# A minibinder against the UPF0262 protein PHZ_c2197

A phenylalanine juts from a helix of PHZ_c2197, a UPF0262 protein from Phenylobacterium zucineum, offering an aromatic surface among polar neighbours. A 79-residue minibinder was modelled against this site. All structures and binding effects described here were computed, not measured.

Target sequence: MADDARQKHRLQSVELDEESLAAVSRDQEQERQIAIFDLLEDNYFAPEGAEHGPYDLRMGLVENRLVLDVRGPGYERRHILSLSPFRGLIRDYFMICESYYQAIRNSTPAQIEALDMGRRGLHNEASELLQTRLKGKIETDLDTARRLFTLICALHWRG

Starting binder: SIFEIVKFYGNIFELLFLHHETFNILFKAYLEMNGISEDEIFDGNGKPVSQEIFRETMKKFKENFDEFYEEFEKKYKKQ

Modelled complex:
Amino acid sequence: MADDARQKHRLQSVELDEESLAAVSRDQEQERQIAIFDLLEDNYFAPEGAEHGPYDLRMGLVENRLVLDVRGPGYERRHILSLSPFRGLIRDYFMICESYYQAIRNSTPAQIEALDMGRRGLHNEASELLQTRLKGKIETDLDTARRLFTLICALHWRG
Amino acid sequence: SIFEIVKFYGNIFELLFLHHETFNILFKAYLEMNGISEDEIFDGNGKPVSQEIFRETMKKFKENFDEFYEEFEKKYKKQ
């Protein structure tokens, strides 16, 4: 049953609305494309009221709001999500990533493991919040929410 | 060092957001060791030249990472 639902309700493409996003470096664009690939490889994405996918997603940022334009068979809907509840989590995610980078150069394996556990905890917290904020709009599993949060963070990179 | 970073990861795609320089070094080395130019995968703006080629390359990199990394380690860690 779960495997059938995952086959029916899947993203097949994600496109970024470049007019709404800040320009990034070539390397940052590559990293965004890799994050999109990782999301698309295995996901559960079920818009409310849609019978089945696959779905095409267009993502944009307008001020502090995430715009999700979803298209599928007999389904077309725009969802707008405030990122205000995520501001601290996005900031903390980048701070942990920077701390992790510095720690690998100068820290013991035990300290590196502790930072990685902190990163996983923050990532899980952000992913659960995203699932909750999408209730009634788009149902996801936790792994899909995790990959969506990572992509949302990548949209905040600057070149 | 790059080898210390890889020691603590089980999934190379997690490196993307913790240490993107390391991921890029490994991916570029993978392409080089397989005779693939980066420009065959990405255009000058960092977008895939072909979505199918990009997806297949990434799938192969993911599937073959352990073999690739063993060869990479032998080639670049040797004193």

At the start, the binder's fourth helix covered that ring, target Phe37, and nearby Ile34. A long binder loop paired charges with target Glu18, Arg26 and Glu29, while the first two helices reached target Tyr100. Every swap below was made in the binder and compared with the parent sequence, the best design up to that point.

## Mutant 1

The phenylalanine 54 to tryptophan mutant was expected to bind about as well as the parent sequence. Both rings lay against target Gln33, Ile34 and Phe37, suggesting that this fourth-helix position had room for extra bulk but gained little from it.

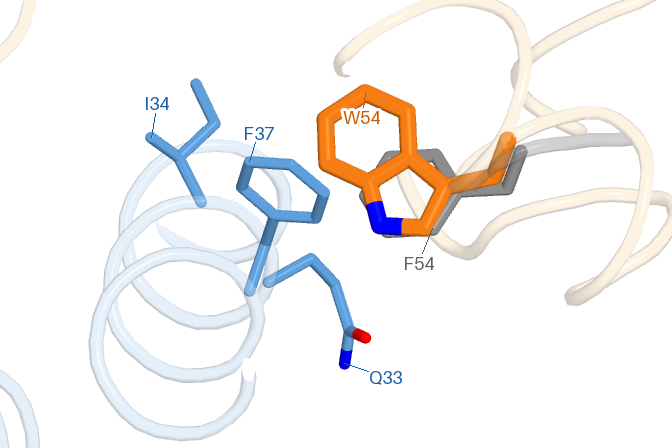
Phenylalanine 54 to tryptophan, with the old side chain gray, the new one orange and target Gln33, Ile34 and Phe37 blue. Throughout, dashed lines are the polar contacts of just the one model drawn; the text counts only contacts that most of the models share.

## Mutant 2

Lysine 47 to tyrosine with methionine 58 to valine was judged equivalent in predicted binding. In the long loop, tyrosine replaced salt bridges to target Glu18 and Glu29 with packing and a hydrogen bond to Glu18. The shorter valine still reached target Phe37, though not Ile34.

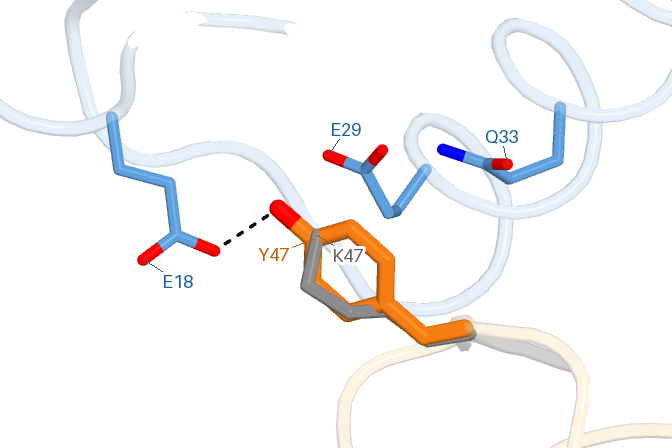
Lysine 47 to tyrosine, beside target Glu18, Glu29 and Gln33.

## Mutant 3

Introducing leucine 18 to glutamine, phenylalanine 42 to glutamine and asparagine 45 to glycine left predicted affinity essentially unchanged. Binder Gln18, in the second helix, kept target Arg119 but lost Cys97 and Tyr100. In the loop, Gln42 added a possibly compensating hydrogen bond to target Gln30, and position 45 stayed peripheral.

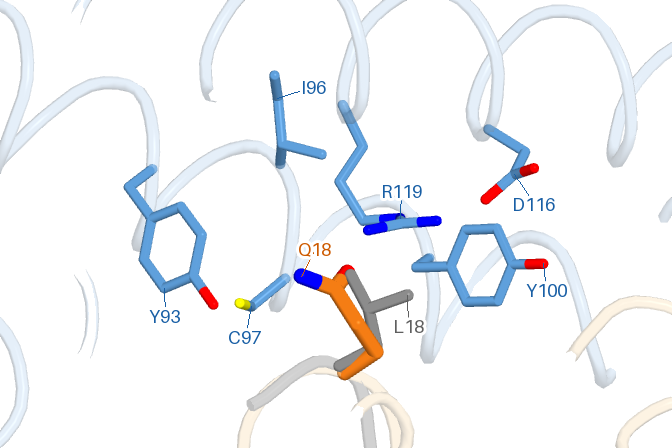
Leucine 18 to glutamine, near target Cys97, Tyr100 and Arg119.

## Mutant 4

For leucine 16 to tyrosine with glutamate 21 to phenylalanine, the computed verdict was an equivalent binder. The tyrosine hydrogen-bonded to the backbone of target Glu31, and the third-helix phenylalanine met target Tyr101 and Trp157. Packing lost by binder Phe13 and Phe17 may have offset these additions.

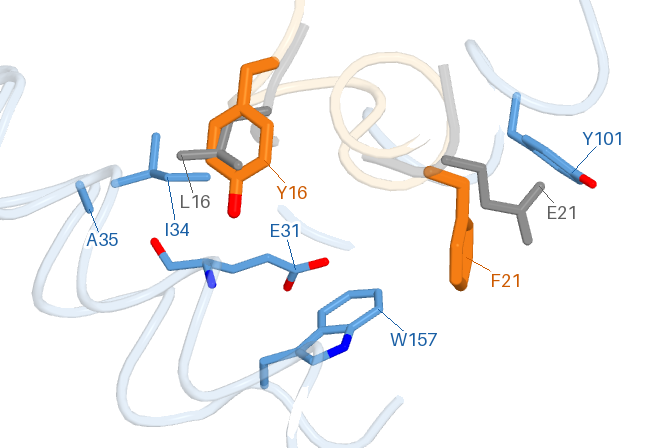
Leucine 16 to tyrosine and glutamate 21 to phenylalanine, with target Glu31, Tyr101 and Trp157.

## Mutant 5

With phenylalanine 13 to arginine, histidine 20 to lysine and glutamate 38 to glutamine, modelled binding was on par with the parent sequence. The lysine gained a salt bridge to target Glu31, while the glutamine gave up one to target Arg26. The arginine left target Ile34, Phe37 and Asp38 for the like-charged Arg147.

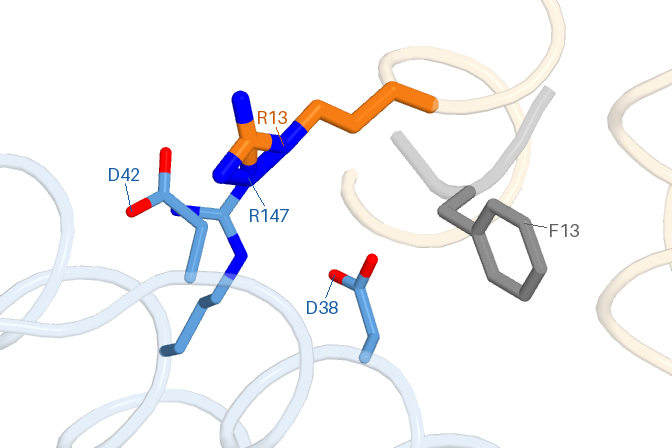
Phenylalanine 13 to arginine near target Asp38, Asp42 and Arg147, with the old binder overlaid on the new pose.

## Mutant 6

Glycine 44 to tyrosine with methionine 58 to valine was expected to match the parent sequence. Loop position 44 only grazed target Arg26 either way. This time valine retained both target Ile34 and Phe37, suggesting that a smaller hydrophobic side chain sufficed.

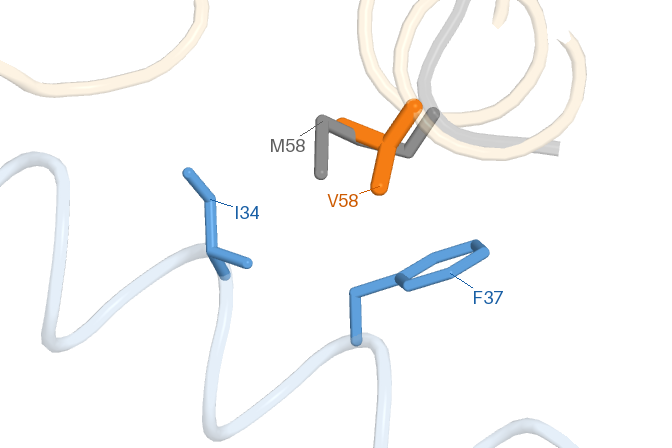
Methionine 58 to valine, against target Ile34 and Phe37.

## Mutant 7

Histidine 19 to phenylalanine, glutamate 38 to leucine and proline 48 to tyrosine were assessed together, and predicted binding was far worse. Position 19 moved from target Tyr101 to Tyr100 and Ile104. Leucine could not keep the salt bridge to target Arg26 or the hydrogen bond to Gln30. Tyrosine still touched target Gln33, but losing proline may have loosened the loop.

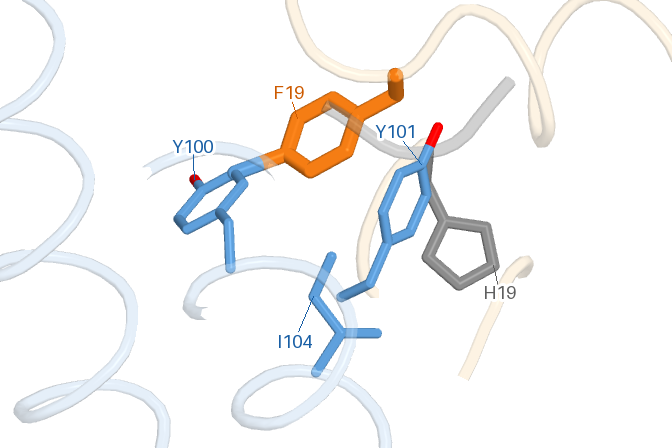
Histidine 19 to phenylalanine, beside target Tyr100, Tyr101 and Ile104.

## Mutant 8

Introducing histidine 19 to phenylalanine alone left predicted affinity about the same. This loop residue again traded target Tyr101 for Tyr100 and Ile104. The previous drop therefore probably involved binder position 38, position 48 or the combination.

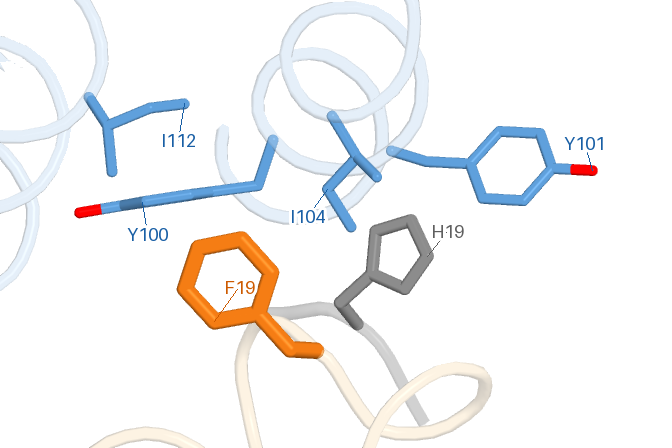
Histidine 19 to phenylalanine, among target Tyr100, Tyr101, Ile104 and Ile112.

## Mutant 9

For phenylalanine 8 to valine, leucine 18 to phenylalanine and methionine 58 to phenylalanine, the predicted verdict was equivalent binding. The first-helix valine lost target Ile112. Position 18 exchanged target Cys97 and Tyr100 for Tyr93 and His123, while position 58 stayed on target Ile34 and Phe37. Hydrophobic contact was apparently redistributed without net benefit.

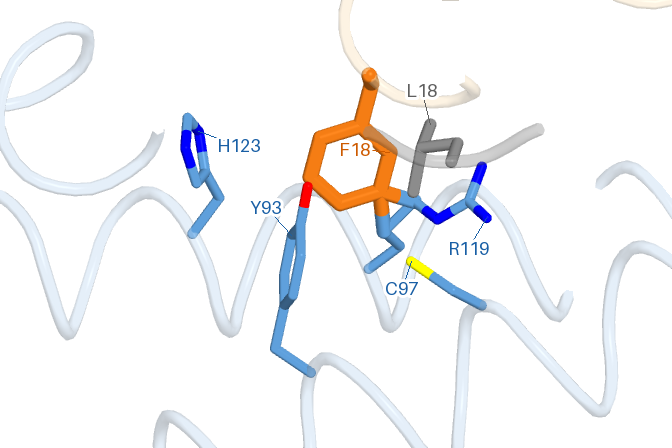
Leucine 18 to phenylalanine near target Tyr93, Arg119 and His123, with the old binder overlaid on the new pose.

## Mutant 10

With phenylalanine 8 to glutamine, phenylalanine 13 to aspartate and phenylalanine 17 to isoleucine, modelled binding was stronger, and this became the parent sequence. The glutamine lay against target Glu113 and Asp116, plausible partners for a polar side chain. Position 17 left target Tyr93 for Arg146 and Arg147, with a backbone hydrogen bond to Thr150.

The aspartate lost the old ring's packing and sat near the like-charged target Asp38, which hardly explains a gain. Removing three rings may have let the helices settle differently, but no single swap can be credited.

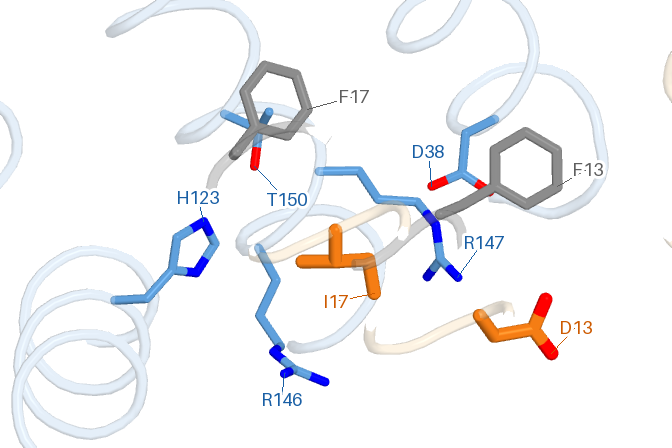
Phenylalanine 17 to isoleucine and phenylalanine 13 to aspartate near target Asp38, Arg146, Arg147 and Thr150, with the old binder overlaid on the new pose.

## Mutant 11

The histidine 20 to proline mutant was expected to bind more tightly and was carried forward. Histidine had rested on target Glu31, whereas proline only brushed Glu31 and Thr150, and binder Glu21 gained contact with target Tyr101. Proline restricts the backbone and may have steadied the start of the third helix.

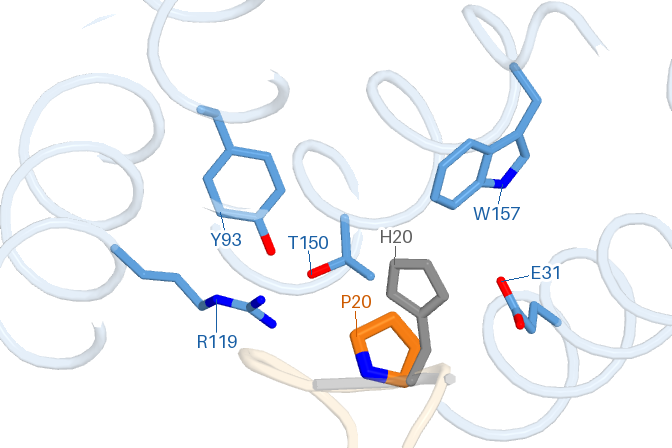
Histidine 20 to proline, near target Glu31 and Thr150.

## Mutant 12

Glutamine 8 to valine was judged equivalent in predicted binding and was not kept. Valine retained target Glu113, adding contact with Asp116 and a backbone hydrogen bond to Arg120. Glutamine's polar amide thus seemed dispensable here.

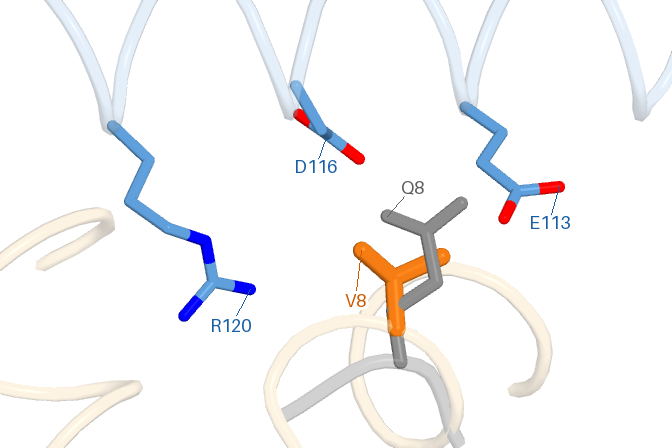
Glutamine 8 to valine, beside target Glu113, Asp116 and Arg120.

## Mutant 13

Introducing serine 1 to methionine, isoleucine 17 to phenylalanine and asparagine 24 to leucine decreased predicted affinity. The terminal methionine reached target Ile104 and Ile112, and the restored ring added target His123. However, position 24 lost its hydrogen bond to target Gln30, and binder Glu14 lost a salt bridge to target Arg146. Those polar losses may have outweighed the added packing.

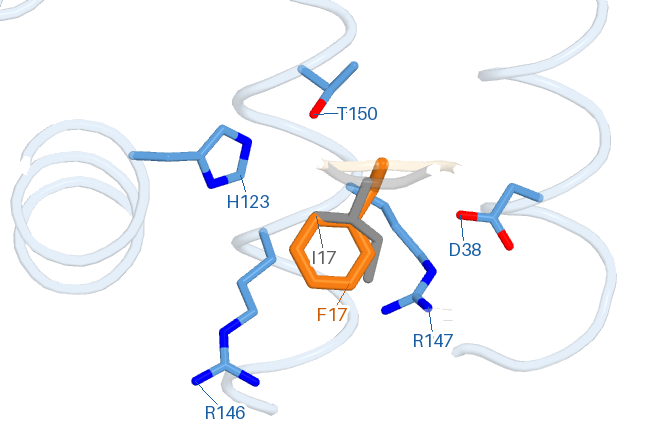
Isoleucine 17 to phenylalanine, among target His123, Arg146, Arg147 and Thr150.

## Mutant 14

For glycine 44 to aspartate, lysine 47 to tyrosine and phenylalanine 54 to serine, the computed verdict was a greatly impaired binder. The pose changed, bringing the aspartate to target Arg87, the tyrosine to target Ile90, Cys153 and His156, and the serine to target Phe94. Since the tyrosine had been tolerated in mutant 2, suspicion fell on losing the ring over target Ile34 and Phe37, or the flexible loop glycine.

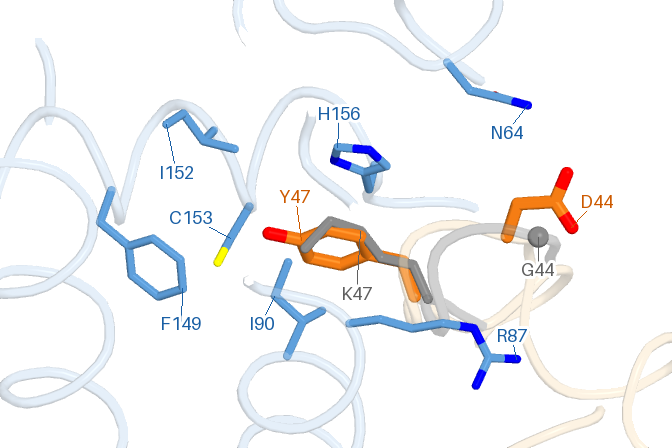
Lysine 47 to tyrosine and glycine 44 to aspartate near target Arg87, Ile90, Cys153 and His156, with the old binder overlaid on the new pose.

## Mutant 15

With tyrosine 9 to lysine and aspartate 43 to glutamate, modelled binding was far weaker. The tyrosine had contacted target Asp116 and Arg120, and the aspartate had made a backbone hydrogen bond to target Arg26. The mutant could not be placed reliably, so its contacts offered no explanation.

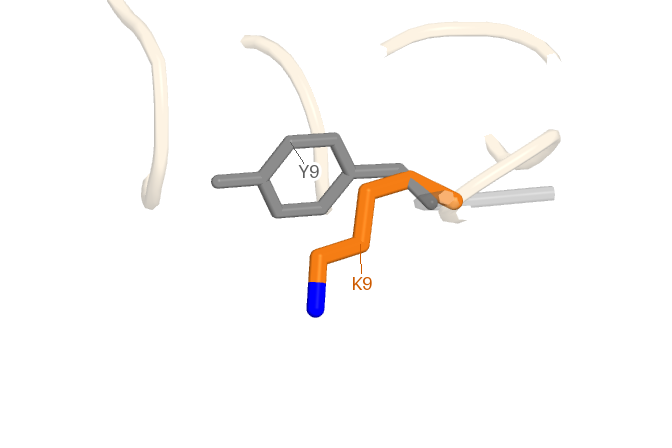
Tyrosine 9 to lysine, with the old binder overlaid on the new pose and no target residue near enough to draw.

## Mutant 16

Tyrosine 9 to alanine with asparagine 45 to lysine was expected to bind more tightly, and this became the parent sequence. Alanine gave up the ring's packing and its hydrogen bond to target Asp116, making a backbone hydrogen bond to target Arg120 instead. Position 45 remained at the fringe of target Arg26 and Glu29. A smaller residue may have let the first helix sit closer, though neither swap was tested alone.

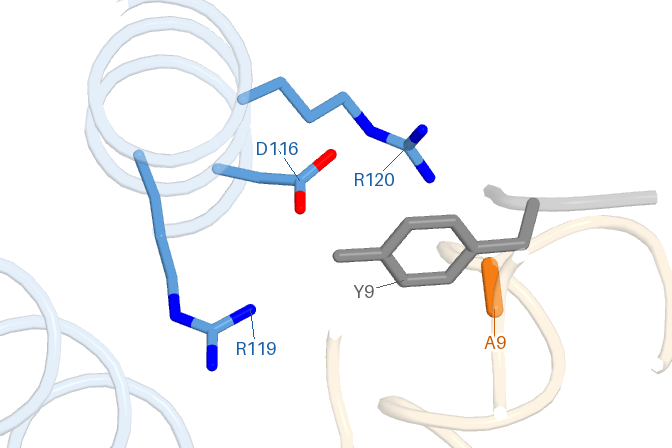
Tyrosine 9 to alanine, beside target Asp116, Arg119 and Arg120.

## Mutant 17

Leucine 18 to phenylalanine was judged worse in predicted binding. Both residues contacted target Arg119, Arg120 and His123, but binder Glu4 and Ile5 lost packing around target Tyr100, Tyr101 and Ile104. The ring may have displaced the first helix. Its tolerance within mutant 9 suggested that the cost depended on the surrounding sequence.

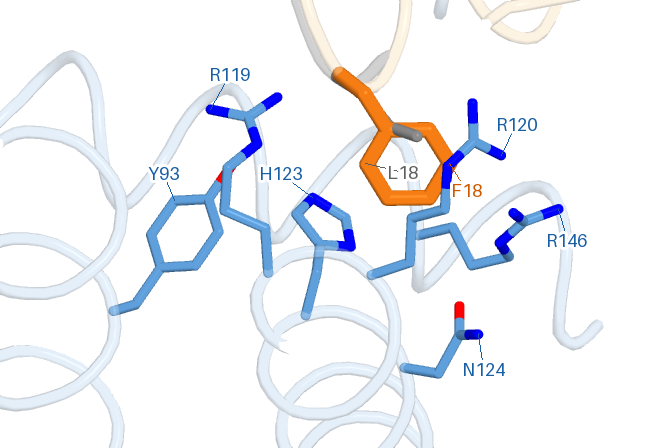
Leucine 18 to phenylalanine, among target Arg119, Arg120 and His123.

## Mutant 18

Introducing aspartate 43 to tyrosine lowered predicted affinity. The ring leaned on target Arg26 and hydrogen-bonded to Gln30, but the backbone hydrogen bond to Arg26 disappeared. The short aspartate may have supported the loop's shape, which would also fit mutant 15.

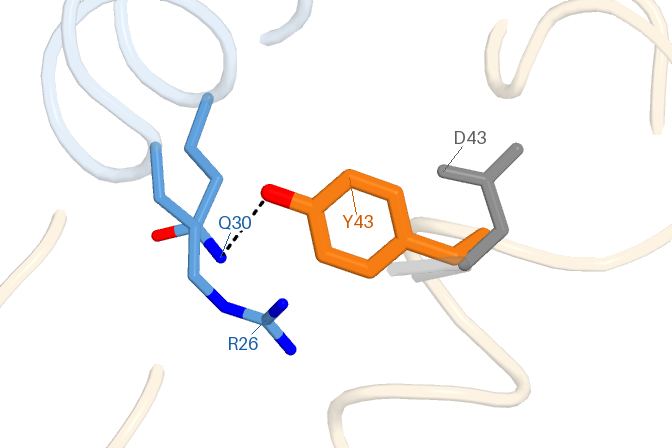
Aspartate 43 to tyrosine, beside target Arg26 and Gln30.

## Mutant 19

For asparagine 24 to tyrosine, the predicted verdict was an equivalent binder, and the swap was not kept. This third-helix residue added a hydrogen bond to target Asp27 and preserved the one to Gln30, which leucine had lost in mutant 13. Hydrogen bonding may have mattered more than size.

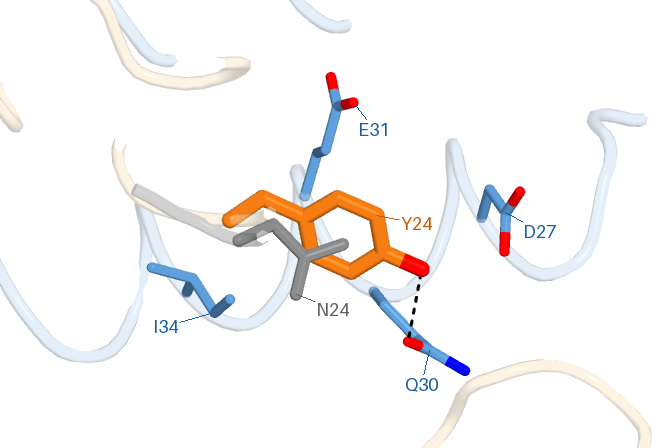
Asparagine 24 to tyrosine, with target Asp27, Gln30, Glu31 and Ile34.

## What this target wants from a binder

Mutant 16 was the best design, predicted to bind far better than the start. It carried Gln8, Ala9, Asp13, Ile17, Pro20 and Lys45.

Final binder: SIFEIVKQAGNIDELLILHPETFNILFKAYLEMNGISEDEIFDGKGKPVSQEIFRETMKKFKENFDEFYEEFEKKYKKQ

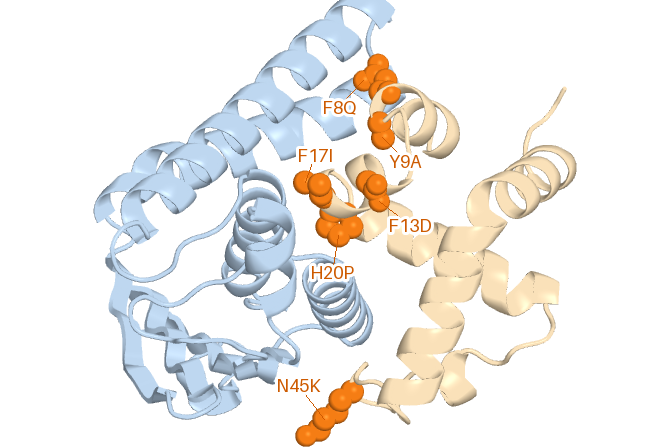
The final complex, with the target pale blue, the binder pale orange and side chains that differ from the start as orange spheres.

The predictions favored hydrophobic cover for target Ile34 and Phe37, with an aromatic ring at binder position 54 and a nonpolar residue of varying size at 58. In the binder loop, they favored keeping Asp43 beside target Arg26. Binder Glu38, Asp39 and Lys47 supplied salt bridges, although Glu38 and Lys47 were replaceable in some combinations. Position 24 appeared to suit a hydrogen-bonding partner for target Gln30.

Toward target Arg119, Arg120, Arg146 and Arg147, the predictions favored a less aromatic binder face, with alanine at 9, isoleucine at 17 and leucine at 18, followed by proline at 20. Of the retained swaps, only that proline was shown to help alone. The predictions argued against tyrosine at 43 and, on this slimmer face, phenylalanine at 18. They weighed most heavily against combinations that altered the long loop while also stripping the ring from position 54, placing lysine at 9, or removing both Glu38 and Pro48.